Target, a bacterial PemK/MazF family toxin from a type II toxin-antitoxin system: MPLKFQPKAGSVVICDFHGFVAPEMVKKRPVVVIAKHKHNSGLVTVVPLSTTHPNPVASYHHKLKENPLPDKPKDLVTWAKCDMVVTVSLARLDRYKVAKREYVVPSIPAEELEAIRHCVGIALHIDKNTPSER

Starting design, an 82-residue minibinder: MKKYLISVFEKISEKMAKKIIKRAKELGLYAYVEENVQYNYAKGEIGDVMVIEADESQEKAKKEMIKFLKDLEYDVYIQEEN

Folding the sequences together gives this model.
């Protein structure tokens, strides 16, 4: 069931990327919400999660300390692909159904959220600690 | 420490809200009504939403609160917070 309001930053939800074009994300994927949109409550900015090992591992990839999904092993190696940052409609977002009439939105620790936001900055060439490559 | 916000996004009468708050207090949980929440974005619905807080040390109380709400035939939404 689609989300009815903006999830908080650090929330983990399922995003349906239907209609995107490869090599964009094109399937349902877990994402981390990194920002609510202040002026349009129908929008949030997200970073996709993937278990695919990046090749090569770049400065804008963040390896999570634990997989945040309630039904996955904690040690399942999971990457935030911060270069794939995108603002999406809440209509693309769903919660995890964990039981009948019971829906959950997991959350990552604040330090992981900060690390992901930092890696987004690297991908956008706005990080103070990363030399400009342009 | 993880916290949990347990929410119901359906319209709840004042009488039912009092019943839910009473049950939450019996379980040692903090409950309140959050006003002016947009809870149905597609339909543009804005209203007051019942919220019950629990932390990870209150797991038994959390489960009992969720069961109480499900027995009332509500869909129960749990938001984790760090």
């Amino acid at each position: 069931m689609p989300l009815k309001f903006q999830p908080k930053a650090g929330s983990v939800v399922i995003c349906d990327f239907h209609g995107f074009v490869a090599p964009e994300m094109v399937k349902k994927r877990p994402v981390v919400v990194i920002a609510k949109h202040k002026h349009n409550s129908g929008l949030v900015t997200v970073v996709p999660l993937s278990t695919t090992h990046p090749n090569p591992v770049a400065s804008y990839h963040h390896k999570l300390k634990e997989n945040p999904l309630p039904d996955k092993p904690k040690d399942l190696v999971t990457w935030a692909k911060c270069d794939m940052v995108v603002t999406v409609s809440l209509a693309r977002l769903d919660r995890y159904k964990v039981a009948k009439r019971e829906y959950v939105v997991p959350s990552i620790p604040a330090e992981e959220l900060e690390a992901i936001r930092h890696c987004v900055g690297i991908a956008l060439h706005i990080d103070k600690n990363t030399p400009s490559e342009r | 420490m993880k916290k949990y916000l347990i929410s119901v996004f359906e319209k709840i009468s004042e009488k039912m809200a009092k019943k839910i708050i009473k049950r939450a207090k019996e379980l040692g949980l903090y409950a309140y009504v959050e006003e002016n929440v947009q809870y149905n974005y597609a339909k543009g619905e804005i209203g007051d939403v019942m919220v019950i807080e629990a932390d990870e040390s209150q797991e038994k109380a959390k489960k009992e609160m969720i069961k109480f709400l499900k027995d009332l035939e509500y869909d129960v939404y749990i938001q984790e917070e760090n």

The site centered on the target's strand E102–V105 and the loops at either end. In the starting design, the binder's fourth strand paired with this segment through backbone hydrogen bonds from V76, I78 and E80. Binder residues K70, D75 and E81 formed salt bridges with target residues E102, R101 and K8, respectively, while the binder's F9 and Y41 reached the target's N-terminal loop. All structures and binding changes described here are computational predictions, and none was observed in an experiment.

## Step 1: I66→H

Replacing I66 with histidine in the binder's second helix greatly reduced predicted binding. The isoleucine had rested against the target's E102, and with histidine the model found no reliable arrangement of the complex. A polar ring may be a poor substitute for an aliphatic side chain beside the paired strands. The starting design remained the current lead.

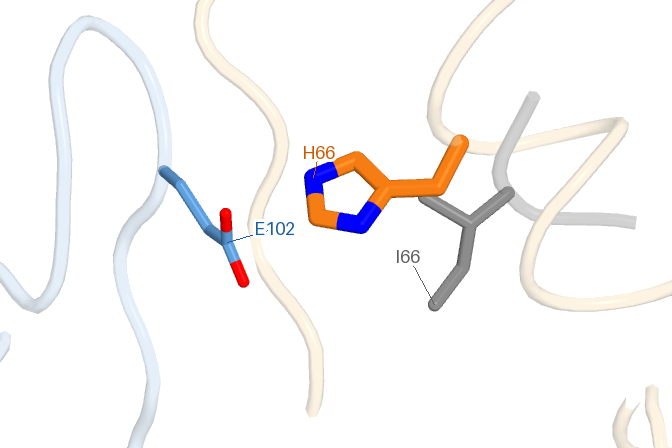
I66→H beside target E102, with the old side chain in gray, the new one in orange and the target in blue. Only one of the repeated predictions is pictured each time, with dashes for its possible hydrogen bonds; the text follows the consensus of the predictions, so the two can differ.

## Step 2: Q38→E

The loop replacement Q38→E left predicted binding essentially unchanged and was not kept. Both side chains made a hydrogen bond to the target's S41. Glutamine and glutamate are similar in size and can each accept a bond from a hydroxyl, which probably explains the tolerance.

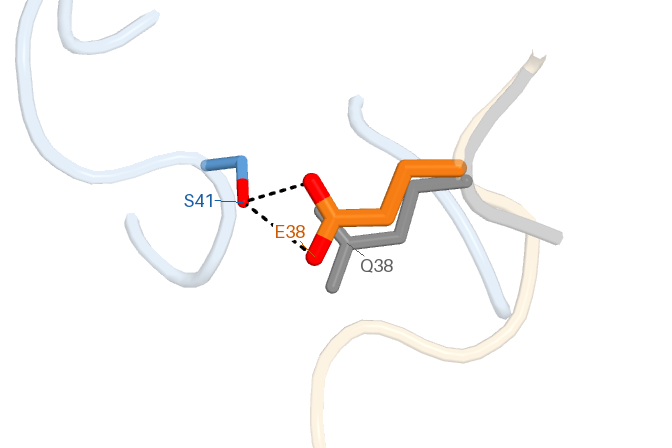
Q38→E with target S41.

## Step 3: I12→V and Y77→F

Together, I12→V in a loop and Y77→F in the fourth strand greatly improved predicted binding, and this design became the current lead. Neither residue at position 12 made lasting contact with the target. Y77 had lain against the target's M1, R95 and Y103, and phenylalanine, which has the same ring without the hydroxyl, retained R95 and Y103.

The binder also shifted, bringing its L5 against target K4 and F5 and its S7 against F5, while its N82 left target P109. Drawing the first strand onto the target's N-terminal loop may account for the gain, but neither replacement was tested alone.

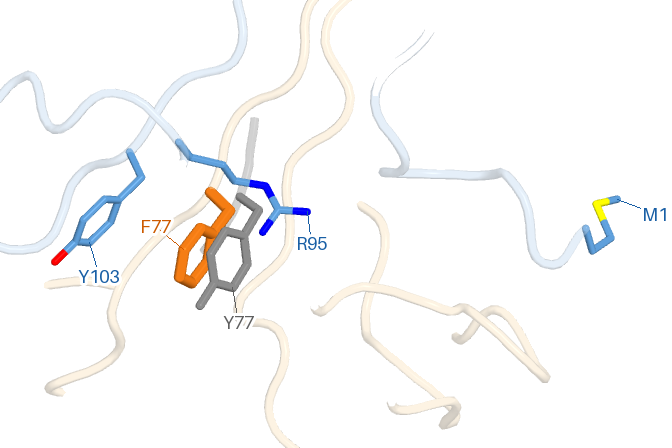
Y77→F among target M1, R95 and Y103.

## Step 4: V76→F

With V76→F in the fourth strand, the design ranked far lower than the current lead. V76 had bonded through its backbone to the target's R101 and Y103, whereas the variant could not be placed with confidence. Phenylalanine offers the same backbone groups, so its bulk probably disturbed the packing that positions the strand.

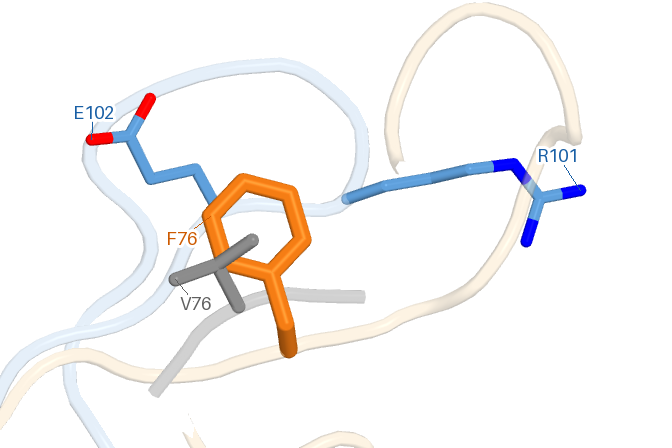
V76→F near target R101 and E102.

## Step 5: A42→G and E73→A

The paired loop replacements A42→G and E73→A were predicted to destabilize the complex markedly and were dropped. A42 had touched the target's A91, a contact that glycine lost, while position 73 kept its backbone hydrogen bond to target R101. The binder moved, and its L5, S7 and E34 lost contacts with target K4 or F5. A more flexible loop or the loss of a negative charge near R101 could each have contributed.

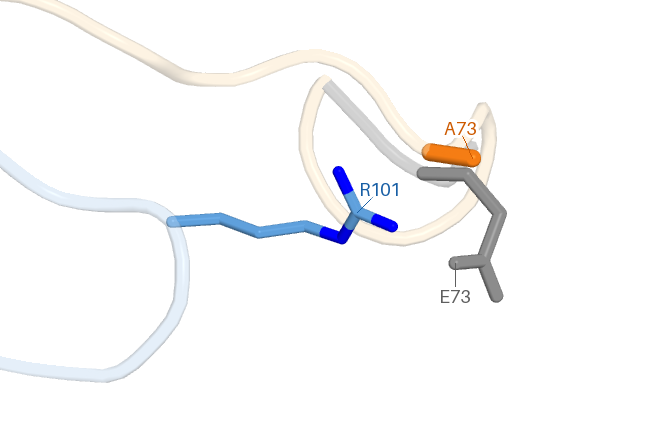
E73→A beside target R101.

## Step 6: N36→V

N36→V, in a loop, made the design much less likely to bind, by the model. The asparagine had only grazed the target's M1 and P2, and valine made no stable contact. As the binder repositioned, its L5 and S7 came away from the target's K4–F5 patch, and gains elsewhere, including a hydrogen bond from binder Q79 to target S11, did not compensate. Asparagine can adopt backbone angles that β-branched valine disfavors, so the loop's shape may have changed.

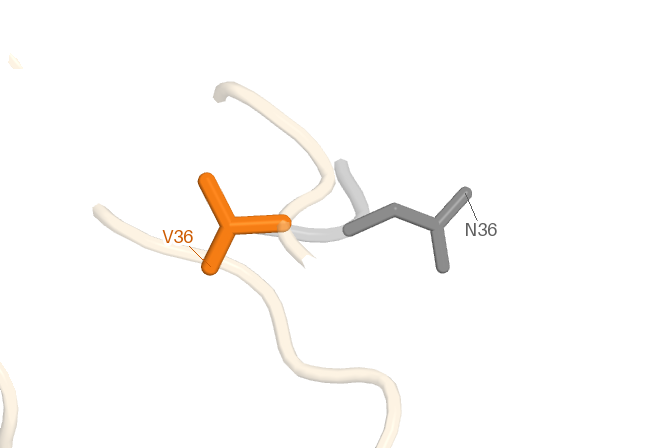
N36→V, with the old binder laid onto the new pose and no target residue close enough to draw.

## Step 7: S7→Q

Predicted binding fell sharply with S7→Q in the first strand. Serine had sat against the target's F5, but glutamine found no steady partner, and the displaced binder also lost the contacts of its L5 with target K4 and F5 and of its E34 with K4. The longer polar side chain may not have fitted where the strand approaches the aromatic ring.

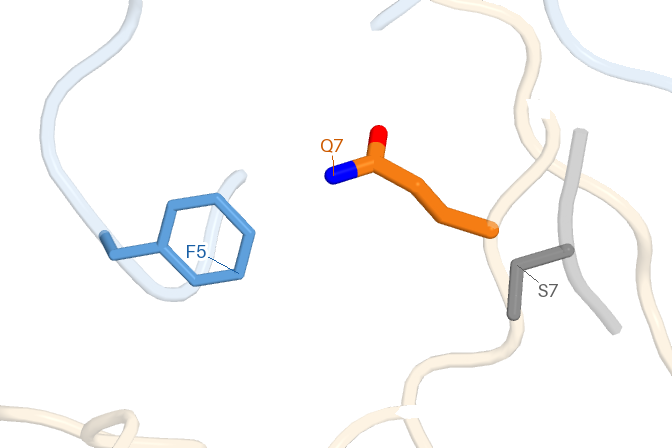
S7→Q next to target F5.

## Step 8: V51→I

The third-strand replacement V51→I ranked far below the current lead. Valine had contacted the target's K4 and F5. Isoleucine held neither, and binder residues L5 and S7 lost the same patch as the pose changed. Isoleucine is larger by just one methylene group, which suggests a close fit with little room to spare.

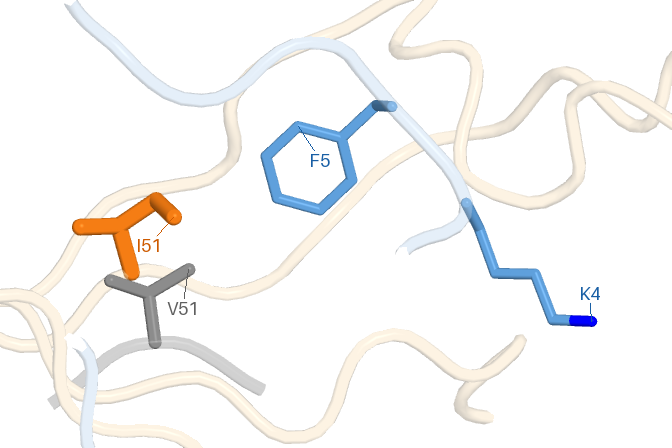
V51→I with target K4 and F5.

## Step 9: I6→T and I78→Y

Combining I6→T in the first strand with I78→Y in the fourth severely reduced predicted binding. I6 had only brushed the target's F5, but I78 had nestled against target E102 and V104 and formed backbone bonds with Y103 and V105. No dependable pose emerged for the variant. Tyrosine might have crowded the paired strands, or threonine might have weakened the binder's hydrophobic packing, and this step could not separate the two.

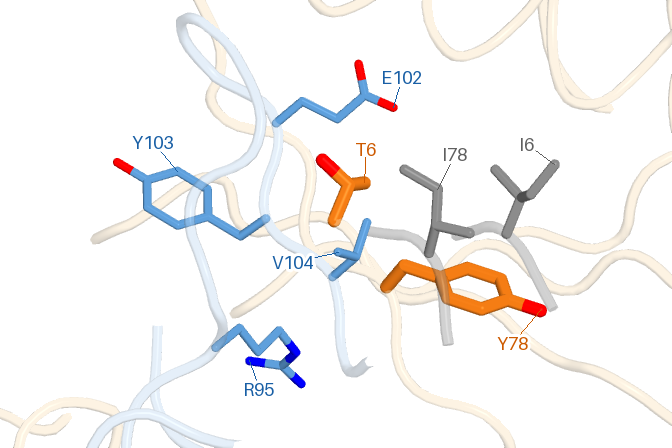
I78→Y and I6→T with target R95, E102, Y103 and V104.

## Step 10: E80→R

By the model, E80→R in the fourth strand left the design far less likely to bind. Glutamate had paired with the backbone of the target's V105, leaned on P106 and made a hydrogen bond to the backbone of S107. With arginine, the binder's placement became uncertain. A carboxylate can accept a hydrogen bond from a backbone amide, a role that the longer, positively charged arginine side chain presumably could not fill.

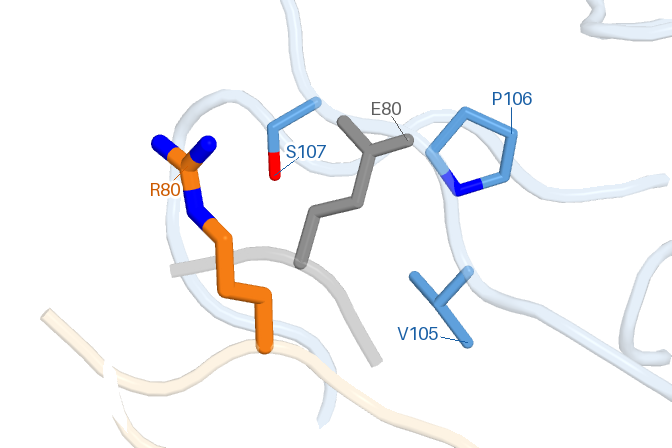
E80→R alongside target V105, P106 and S107.

## Step 11: V37→G and V51→A

V37→G in a loop and V51→A in the third strand were together predicted to destabilize the complex strongly. Both valines had met the target's K4 and F5, V37 only lightly, and neither smaller residue kept a steady contact. The binder shifted, again withdrawing its L5 and S7 from that patch. Alongside step 8, this is consistent with position 51 favoring the size of valine, although G37 may share or carry the blame.

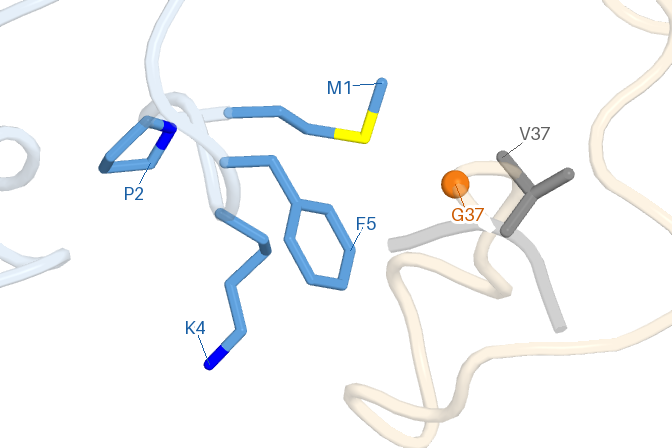
V37→G near target M1, P2, K4 and F5.

## Step 12: F9→L

The loop variant F9→L ranked about level with the current lead and was not carried forward. Phenylalanine had contacted the target's F5 and R95, whereas leucine reached only F5. New contacts between binder Y32 and target K4, and between binder I66 and target E102, may have offset the loss. A hydrophobic side chain without a ring appeared sufficient here.

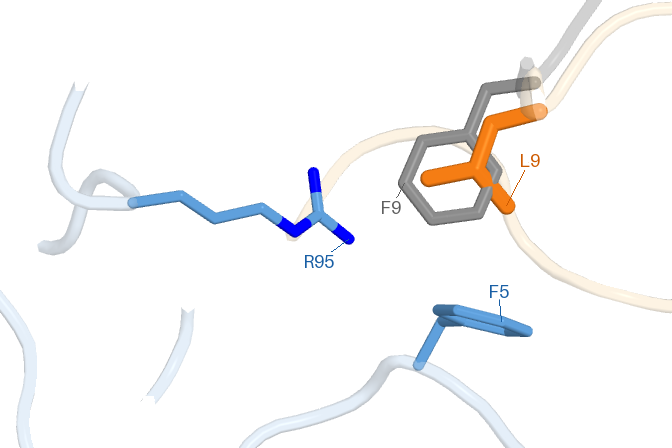
F9→L with target F5 and R95.

## Step 13: S7→G

S7→G in the first strand improved predicted binding and joined the step 3 replacements in the current lead. Glycine only skimmed the target's F5, against which serine had packed, and the binder's Y32 gained a contact with target K4. Given the result with glutamine, position 7 seems to favor a very small residue, perhaps because the freed space lets the target's N-terminal loop settle against the binder's sheet.

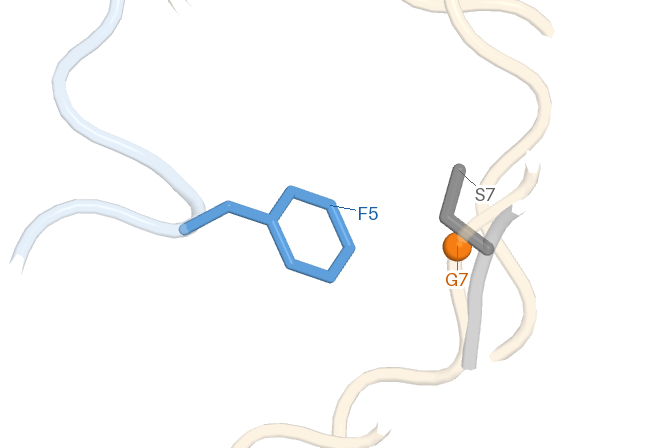
S7→G next to target F5.

## Step 14: Y32→L and E35→V

A design carrying Y32→L in the second strand and E35→V in the following loop ranked much lower than the current lead. Y32 had rested on the target's K4 and E35 had lightly touched P2, and neither new residue held a contact. In the altered pose, binder L5 lost target K4 and F5, and binder F9 lost F5 while gaining M1. The wider rearrangement around the N-terminal loop is a plausible cause, but either replacement could have triggered it.

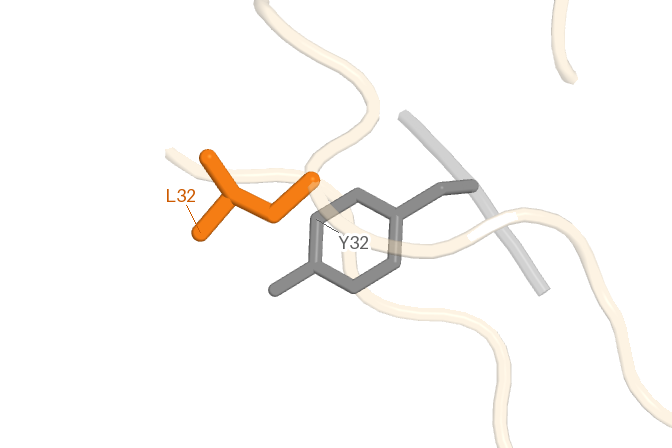
Y32→L, with the old binder superimposed on the new pose and no target residue near enough to show.

## Step 15: Y32→A

Predicted binding was about the same after Y32→A alone, so the current lead kept its tyrosine. Alanine gave up the contact with the target's K4, binder E34 left target P2, and binder Y41 lost its hydrogen bond to target R95. However, the binder's E53 formed a salt bridge with K4, possibly in compensation. The ring was evidently dispensable, which points to E35→V, leucine itself or their combination as the problem in step 14.

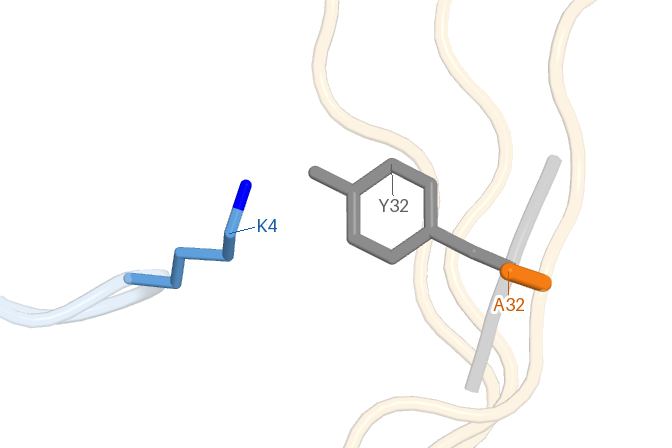
Y32→A beside target K4.

## Step 16: E80→A

Shortening fourth-strand E80 to alanine caused a large reduction in predicted binding. The contacts with the target's V105, P106 and S107 all disappeared, including the backbone pairing that alanine could in principle have kept. Farther away, binder Y32 and E34 lost interactions with target K4. Since arginine also fared poorly, the glutamate side chain probably helps fasten this end of the strand.

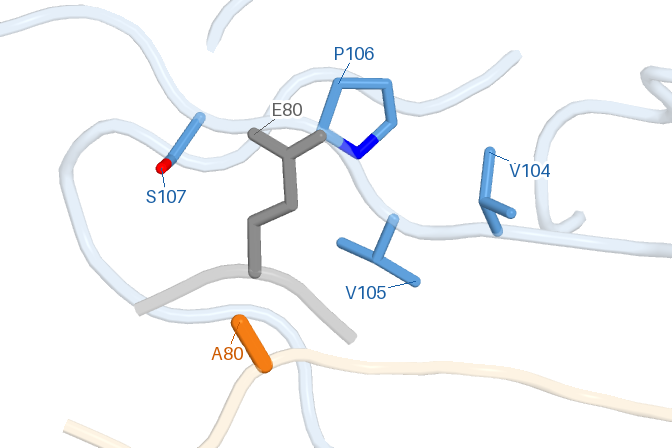
E80→A with target V104, V105, P106 and S107.

## Step 17: Y74→F

Y74→F, in the loop before the fourth strand, made no appreciable difference to the ranking and was not adopted. Either ring made only glancing contact with the target's R101, so the hydroxyl appeared to contribute little.

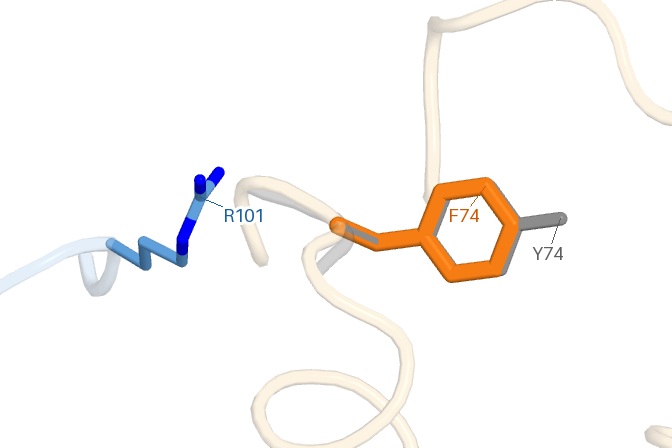
Y74→F near target R101.

## Step 18: F9→Y and Y41→F

The two loop replacements F9→Y and Y41→F reduced predicted binding, and the current lead stood. Y9 stayed against the target's F5 and exchanged packing on R95 for a hydrogen bond to it. F41 still met target P7, L93, D94 and R95 and gained V13, but it lost L90 and the hydrogen bond that Y41 had made to R95. A hydroxyl may be more useful at position 41 than at position 9, though neither replacement was isolated.

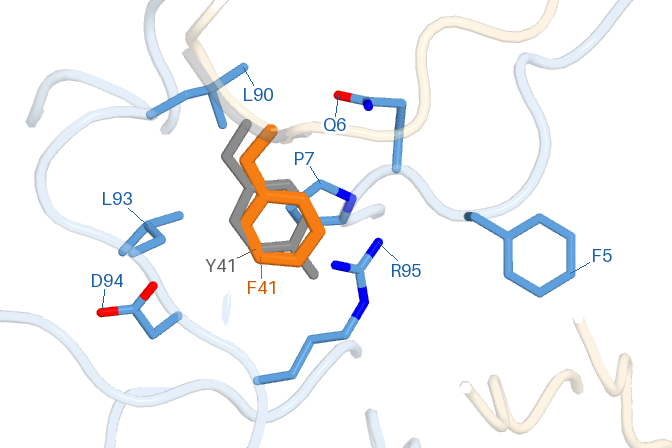
Y41→F among target F5, Q6, P7, L90, L93, D94 and R95.

## The resulting design

The highest-ranked design came from step 13. It carried S7→G, I12→V and Y77→F, ranked far higher than the starting design and had a confidently predicted interface.

Final sequence: MKKYLIGVFEKVSEKMAKKIIKRAKELGLYAYVEENVQYNYAKGEIGDVMVIEADESQEKAKKEMIKFLKDLEYDVFIQEEN

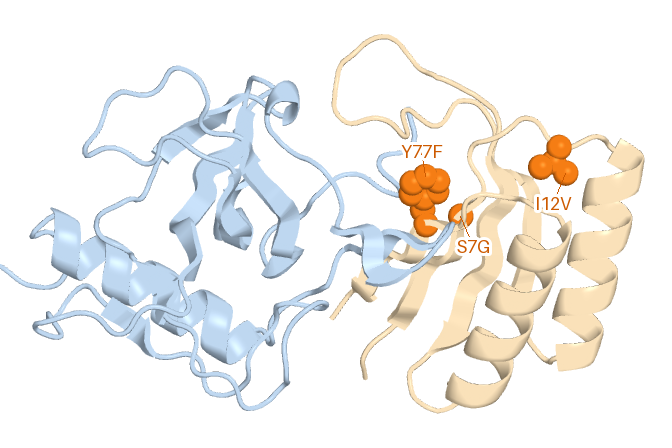
The whole final complex, with the target in pale blue, the binder in pale orange and the side chains that differ from the start as orange spheres.

## What this target wants from a binder

The predictions favor a binder strand that pairs with the target's R101–V105 segment through the backbones of V76, I78 and E80. A compact side chain suited binder position 76, and glutamate was strongly preferred to alanine or arginine at 80. The best design had isoleucine at 78 and phenylalanine at 77, the latter against target R95 and Y103. Nearby, its K70 and D75 complemented the charges of target E102 and R101, and isoleucine was favored over histidine at 66.

They also favor a close fit around the target's K4 and F5. On the binder, that meant leucine at 5, glycine at 7, a hydrophobic residue such as phenylalanine or leucine at 9, valine at 51 and an acidic partner for K4, supplied by E34. The binder's Y41 added a ring against target P7, L90 and L93, along with a hydrogen bond to R95.

By the model, the changes to avoid are added bulk at binder positions 7, 51 and 76, loss of the glutamate at 80, and loop replacements such as N36→V that draw the first strand away from the target's N-terminal loop, even when the replaced residue itself hardly meets the target.